# Tuning a nanobody against an ArsR family regulator

The target is an ArsR family transcriptional regulator from Pelagibacterium.

Target sequence: MDDDSLFRALADPTRRAIFERLASGPSNASGLREGFGISQPAMSQHLGVLVGAGLVRQEREGRFVNYEVDPAGIGRIGNWLRRYQVYWPSRMADLDEVLREMDQ

Starting nanobody, numbered sequentially along the chain: QVQLQESGGGLVQPGGSLRLSCAASGSFSSSMIMGWYRQAPGKQRELVAAIASSGSAGYADSVKGRFTISRDNAKNTVYLQMNSLKPEDTAVYYCTAFSLRVLAEYWGQGTQVTVSS

All structures and binding outcomes here come from a structure prediction model, and none has been measured experimentally.

## The surface around target Ile74 and Leu81

The first step mutates binder isoleucine 33 to tryptophan in CDR1 and phenylalanine 98 to methionine in CDR3. Ile33 rests against target Phe19 and Ile74, and Phe98 against Ile74, Ile77 and Leu81. The calculation strongly disfavors the pair, so the starting design remains the reference, the best design so far. No reliable pose emerges, perhaps because tryptophan is too bulky here.

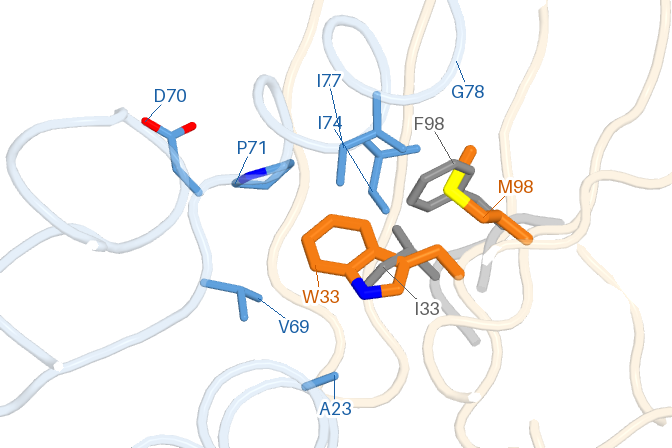
Isoleucine 33 to tryptophan and phenylalanine 98 to methionine near target Ile74 and Ile77, with old side chains gray, new ones orange and target residues blue. In every panel, a dashed line is a polar contact in that particular model; the discussion ignores those that don't recur across predictions.

Next come alanine 52 to valine in CDR2 and glutamate 105 to leucine in CDR3. Ala52 touches target Ala23, while Glu105 forms a salt bridge with target Arg82. This step is expected to enhance affinity, and both mutations enter the reference.

Val52 adds target Ile74, and Leu105 lies against target Leu81 and Arg82. The pose shifts: binder Ile33 and Leu47 lose contacts, but framework Tyr37 gains hydrogen bonds to target Gly78 and Asn79. Nonpolar packing may be worth more here than the salt bridge, since even arginine offers a hydrocarbon stem to lean on.

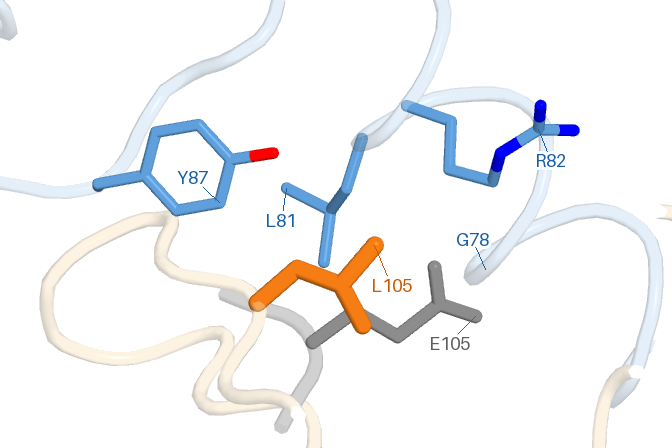
Glutamate 105 to leucine beside target Leu81 and Arg82.

## The target helix bearing Arg16, Phe19 and Glu20

Binder Ser53 hydrogen bonds to the backbone of target Ala23, and Leu100 sits among target Arg16, Phe19, Glu20 and Ile77. Mutating serine 53 to isoleucine and leucine 100 to glutamine is expected to reduce affinity sharply. In a shifted pose, Ile53 meets target Ser24 but loses the hydrogen bonds, and Gln100 keeps only Phe19 and Glu20. Removing a bonding hydroxyl and putting an amide in a largely nonpolar site could both be costly.

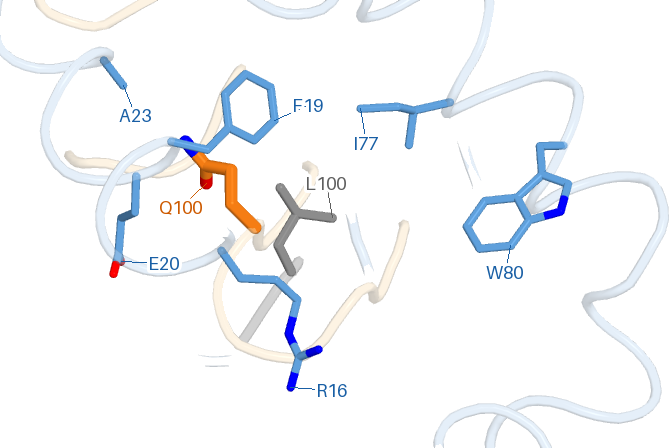
Leucine 100 to glutamine among target Arg16, Phe19, Glu20 and Ile77.

The following step changes leucine 100 to proline, at that same site, and leucine 103 to phenylalanine. In the reference, Leu103 touches target Arg16, Trp80, Leu81, Met92 and Leu95. The result is strongly disfavored by the calculation. Phe103 finds new partners in target Phe7, Leu10 and Trp88, but Pro100 stops packing against Arg16 and Ile77. Proline may be too short and rigid to replace leucine.

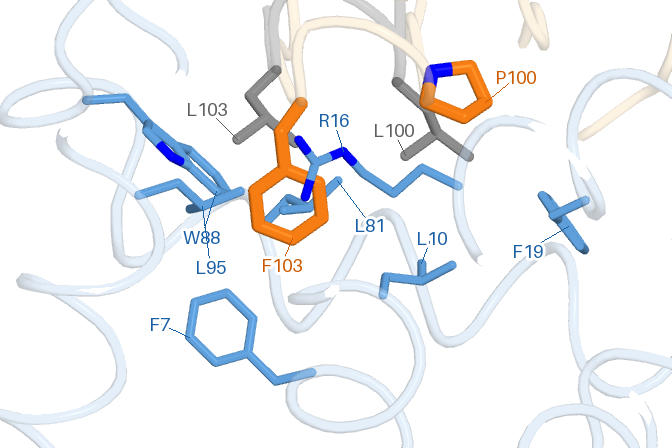
Leucine 100 to proline and leucine 103 to phenylalanine near target Phe7, Phe19 and Trp88.

In CDR1, Ser31 grazes target Glu20, and Ile33 now leans on target Ile77. Changing serine 31 to asparagine and isoleucine 33 to lysine is expected to reduce affinity greatly. The model cannot place this binder with confidence, plausibly because lysine brings a charge to a hydrophobic patch.

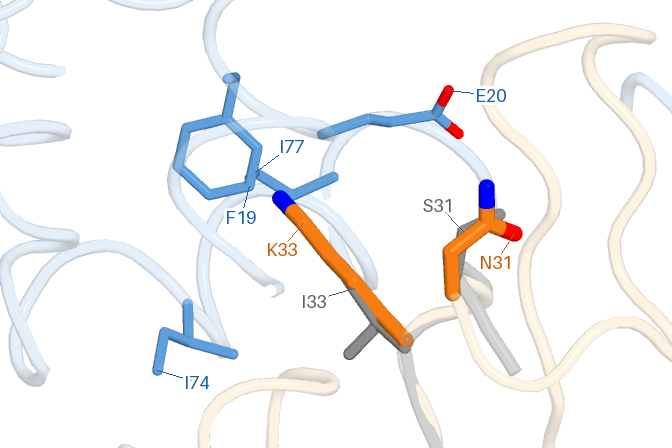
Serine 31 to asparagine and isoleucine 33 to lysine, laid onto the reference pose near target Glu20 and Ile77.

## The CDR2 and CDR3 contacts

Alanine 104 to leucine is paired with the reversal of leucine 105 to glutamate. Ala104 only brushes target Leu81, whereas Leu105 presses on Leu81 and Arg82. The calculation disfavors this by a wide margin. Leu104 finds no lasting partner, and Glu105 merely skims target Gln85 without recovering its salt bridge. Lost hydrophobic packing is a likely contributor.

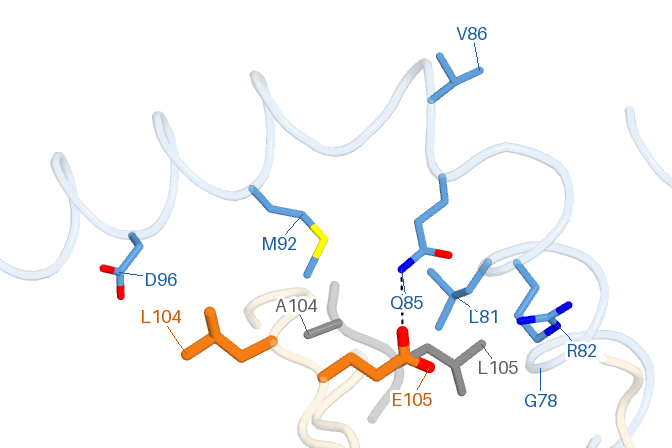
Alanine 104 to leucine and leucine 105 to glutamate near target Leu81, Arg82 and Gln85.

Binder Ser56 lies lightly against target Val69, Pro71 and Ile74, and the backbone of Arg101 hydrogen bonds to target Glu20. Mutating serine 56 to phenylalanine and arginine 101 to isoleucine is expected to reduce affinity. Phe56 meets target Glu68 instead, and Ile101 touches target Ala17 and Glu20 without the hydrogen bond. Both nonpolar side chains land beside acidic residues, probably a poor match.

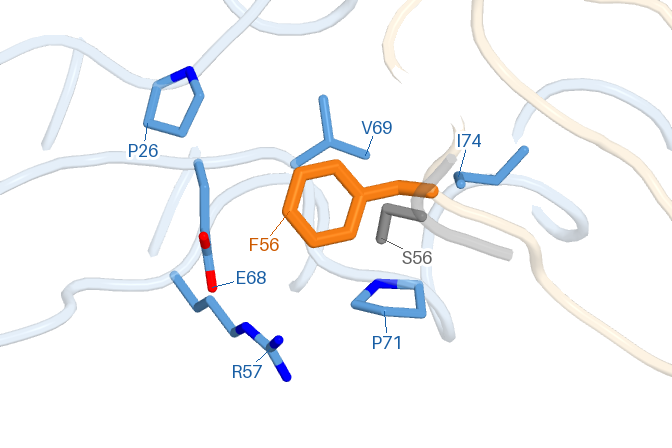
Serine 56 to phenylalanine near target Glu68, Val69 and Pro71.

Another step returns valine 52 to alanine and changes alanine 104 to serine. Val52 spans target Ala23 and Ile74, while Ala104 just reaches target Leu81. The combination is disfavored by the calculation. Ala52 loses Ile74, Ser104 stays marginal, and binder Leu103 leaves target Trp80. Either the smaller side chain or the added polarity could be responsible.

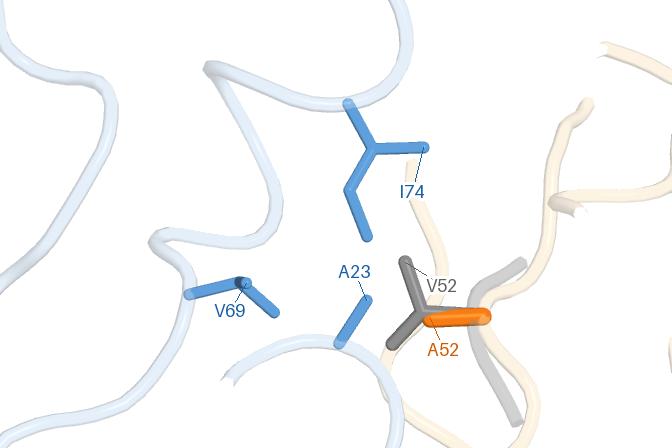
Valine 52 to alanine beside target Ala23 and Ile74.

Alanine 104 to serine recurs with leucine 103 to phenylalanine, replacing the leucine that nestles among target Arg16, Trp80, Leu81, Met92 and Leu95. A reduction in affinity is expected. Phe103 trades Leu81 for target Trp88, and Ser104 holds no stable contact. The ring remains well surrounded, so the contacts offer no clear explanation.

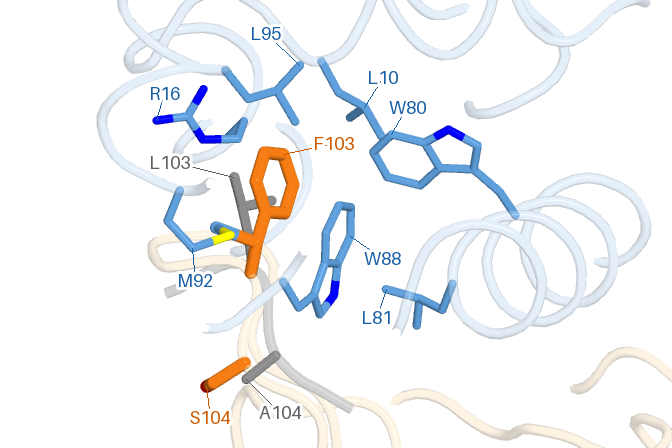
Leucine 103 to phenylalanine and alanine 104 to serine near target Trp80, Leu81 and Trp88.

Gly58 in CDR2 scarcely reaches target Pro71 and Ile74, while Phe98 in CDR3 covers target Gly78 and Leu81. The step of glycine 58 to phenylalanine with phenylalanine 98 to serine is favored by the calculation, and both mutations are carried into the reference.

Phe58 spreads over target Pro71, Ile74 and Gly75. Ser98 retains only a faint touch on Leu81, and binder Tyr37 loses its hydrogen bonds to target Asn79. Proline and glycine can offer a shallow platform for an aromatic ring, and that gain seems to outweigh the losses.

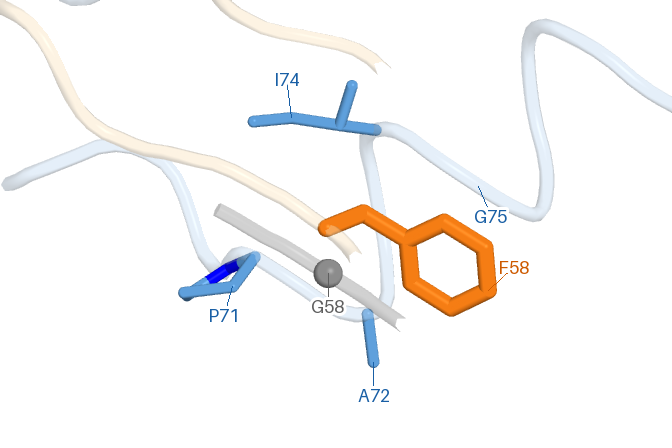
Glycine 58 to phenylalanine beside target Pro71, Ile74 and Gly75.

Binder Leu103 now contacts target Arg16, Leu95, Asp96 and Leu99, with Ala104 at the edge of target Leu81 and Met92. Mutating leucine 103 to lysine and alanine 104 to leucine is strongly disfavored by the calculation. No dependable pose is found. A charge among the target's leucines may be costly, as may extra bulk at position 104.

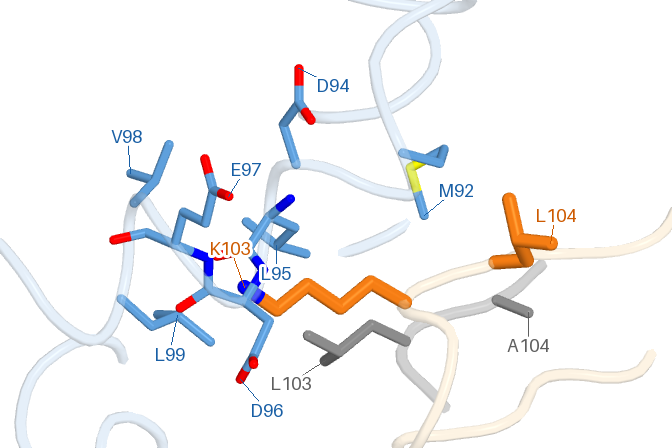
Leucine 103 to lysine and alanine 104 to leucine, laid onto the reference pose near target Leu95 and Leu99.

Two reversals follow, valine 52 to alanine and phenylalanine 58 to glycine. Both reference residues touch target Ile74, with Val52 also on Ala23 and Phe58 on Pro71 and Gly75. The pair is expected to reduce affinity substantially. Ala52 keeps only Ala23 and Gly58 hardly meets Pro71, which suggests that covering this patch matters.

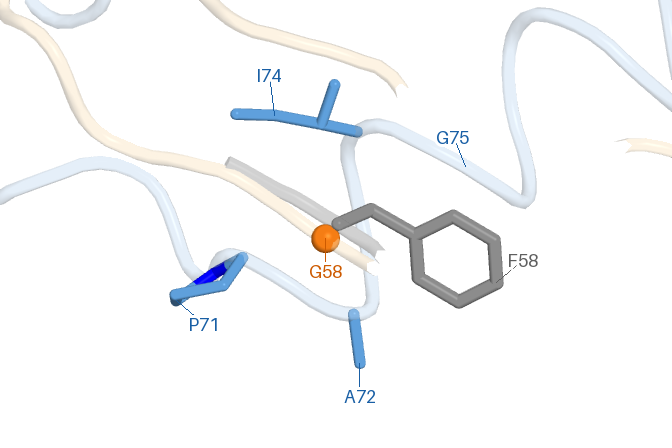
Phenylalanine 58 to glycine near target Pro71, Ile74 and Gly75.

In CDR3, leucine 103 to phenylalanine is combined with leucine 105 to aspartate. Leu103 reaches target Leu95 and Leu99, while Leu105 lies along target Leu81, Arg82 and Gln85, its backbone hydrogen bonded to Gln85. The calculation disfavors the change. Phe103 leaves its two leucine partners for target Leu10, Trp80 and Leu81, and Asp105 keeps only glancing contacts. Short, charged aspartate probably cannot reproduce leucine's packing.

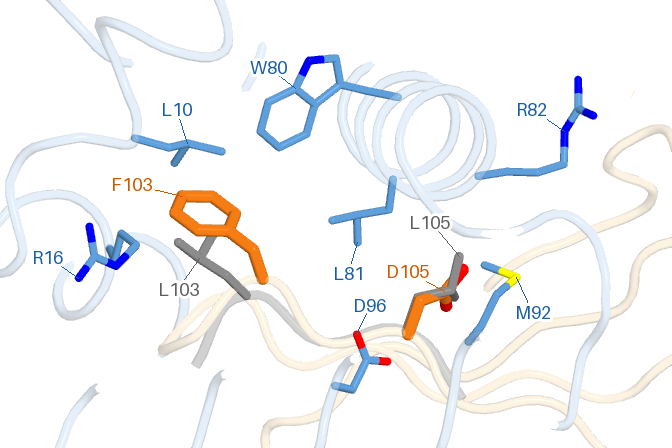
Leucine 103 to phenylalanine and leucine 105 to aspartate near target Trp80, Leu81 and Arg82, with the reference laid onto the new pose.

## Along the target surface from Pro71 to Leu99

Binder Ile33 now only skirts target Phe19, Ile74 and Ile77, and Val52 still bridges target Ala23 and Ile74. Isoleucine 33 to valine with valine 52 to alanine is expected to leave affinity about unchanged, and the reference stays. Val33 grazes Ile74, and Ala52 holds Ala23. Since alanine is tolerated here, the large penalty of the earlier double reversal probably owes more to losing Phe58.

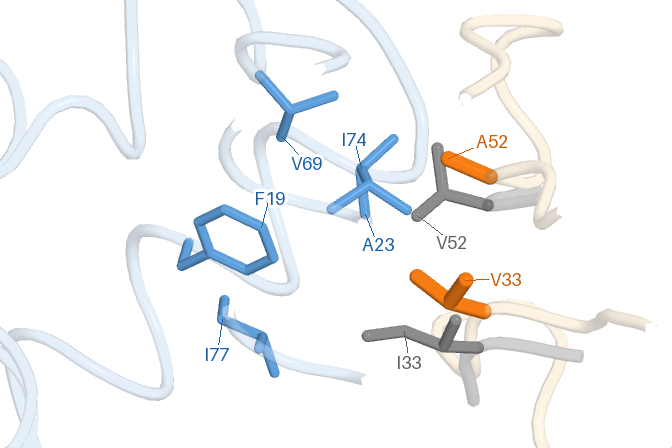
Isoleucine 33 to valine and valine 52 to alanine near target Ala23 and Ile74.

The next mutations are alanine 50 to phenylalanine and serine 56 to leucine. Both CDR2 residues lightly touch target Ile74, and Ser56 also borders Val69 and Pro71. This variant is disfavored by the calculation. Yet Phe50 settles against target Ile74 and Gly78, and Leu56 packs more closely on serine's former neighbors. The contacts do not explain the result, a reminder that more packing need not improve a prediction.

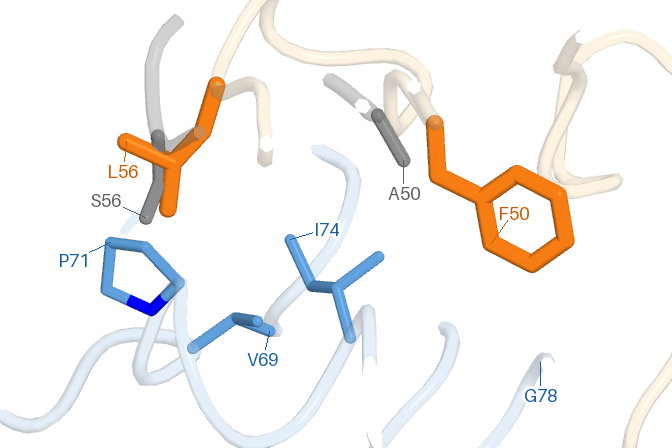
Alanine 50 to phenylalanine and serine 56 to leucine near target Pro71, Ile74 and Gly78.

Phenylalanine 58 to glycine and leucine 105 to glutamate replace the ring over target Pro71 and the leucine against target Leu81. A large reduction in affinity is expected, and the binder's placement becomes uncertain. The starting design has a defined pose with Gly58 and Glu105, but it also has Phe98, so this variant may have too few hydrophobic anchors left.

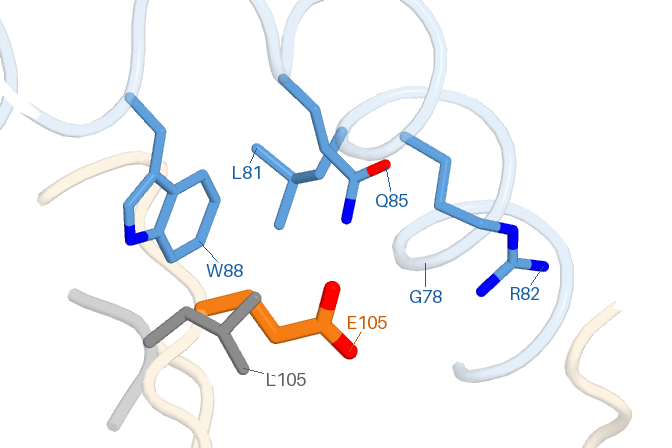
Leucine 105 to glutamate near target Leu81, Arg82 and Gln85.

Leucine 103 to arginine and alanine 104 to phenylalanine alter the binder's contact with target Leu95 and Leu99 and its light touch on target Met92. The calculation heavily disfavors them and yields no trustworthy pose. As with lysine, a positive charge at 103 arrives with bulk at 104, so their effects cannot be separated.

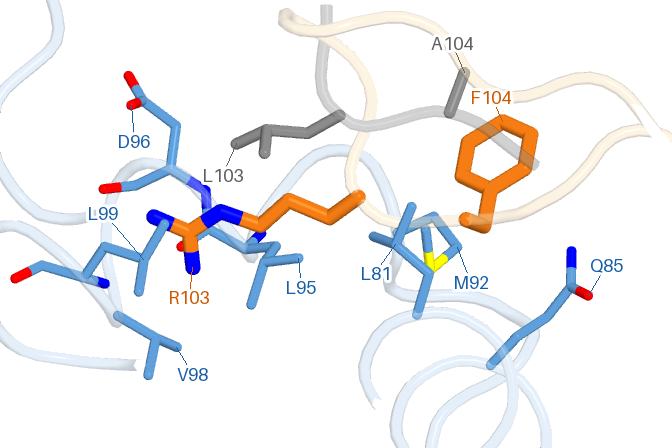
Leucine 103 to arginine and alanine 104 to phenylalanine, laid onto the reference pose near target Met92, Leu95 and Leu99.

Binder Ser56 sits at the fringe of target Val69, Pro71 and Ile74, and Ser99 brushes target Glu20. Mutating serine 56 to glycine and serine 99 to glycine is expected to reduce affinity. Gly56 still skims Ile74, and Gly99 skims Glu20. With so little change in contacts, added loop flexibility is a possible cause.

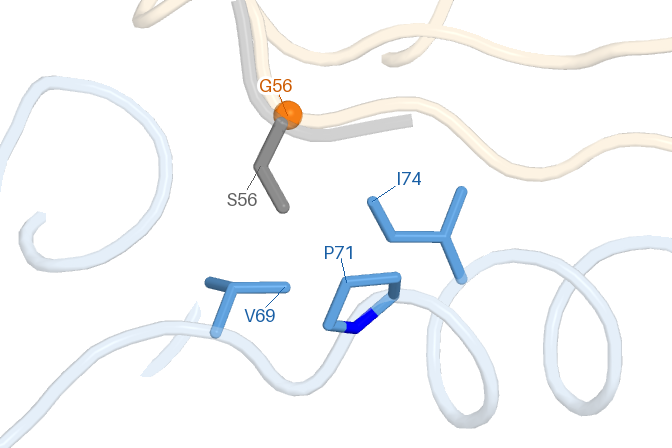
Serine 56 to glycine beside target Val69, Pro71 and Ile74.

Serine 56 to tryptophan, at that same fringe, comes with leucine 105 to lysine, where leucine lines target Leu81, Arg82 and Gln85. The step is strongly disfavored by the calculation, and no convincing pose forms. Tryptophan may crowd CDR2, while lysine would bring a positive charge close to target Arg82.

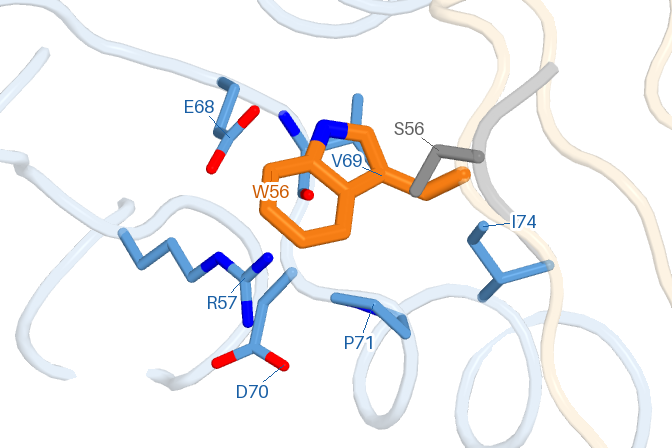
Serine 56 to tryptophan, laid onto the reference pose near target Glu68, Val69 and Pro71.

## The whole interface

The best design combines alanine 52 to valine, glycine 58 to phenylalanine, phenylalanine 98 to serine and glutamate 105 to leucine. The calculation strongly favors it over the start and predicts its interface with confidence.

Final sequence: QVQLQESGGGLVQPGGSLRLSCAASGSFSSSMIMGWYRQAPGKQRELVAAIVSSGSAFYADSVKGRFTISRDNAKNTVYLQMNSLKPEDTAVYYCTASSLRVLALYWGQGTQVTVSS

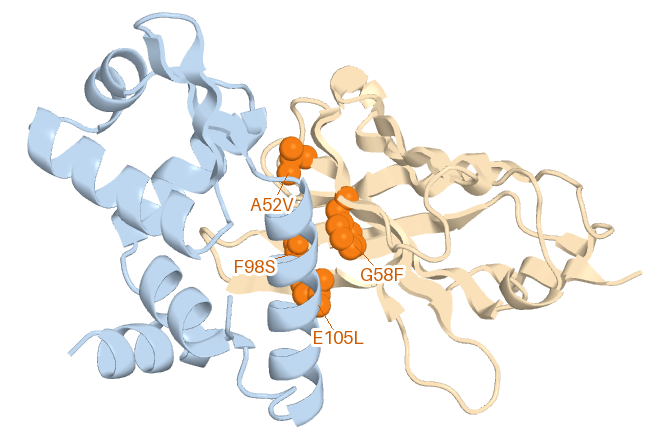
The final complex, with the target pale blue, the binder pale orange and side chains that differ from the start as orange spheres.

The predictions favor hydrophobic anchors spread across the binder: an aromatic ring at 58 over target Pro71, Ile74 and Gly75, leucine at 100 against target Phe19 and Ile77, leucine at 103 against target Leu95 and Leu99, and leucine at 105 along target Leu81 and Arg82. Polar contacts frame these anchors in the model. Binder Ser53 and Ser54 hydrogen bond to target Ala23, Arg101 forms a salt bridge with target Glu20, and framework Tyr37 and Trp107 bond to target Gly78 and Gln85, respectively.

The predictions also favor modest aliphatic side chains at binder positions 33 and 52, serine at 56 and alanine at 104. They disfavor designs with charge at 33, 103 or 105, extra bulk at 33, 50, 56, 103 or 104, or glutamine or proline at 100. Because every step changes two residues, each preference for a single position remains an inference.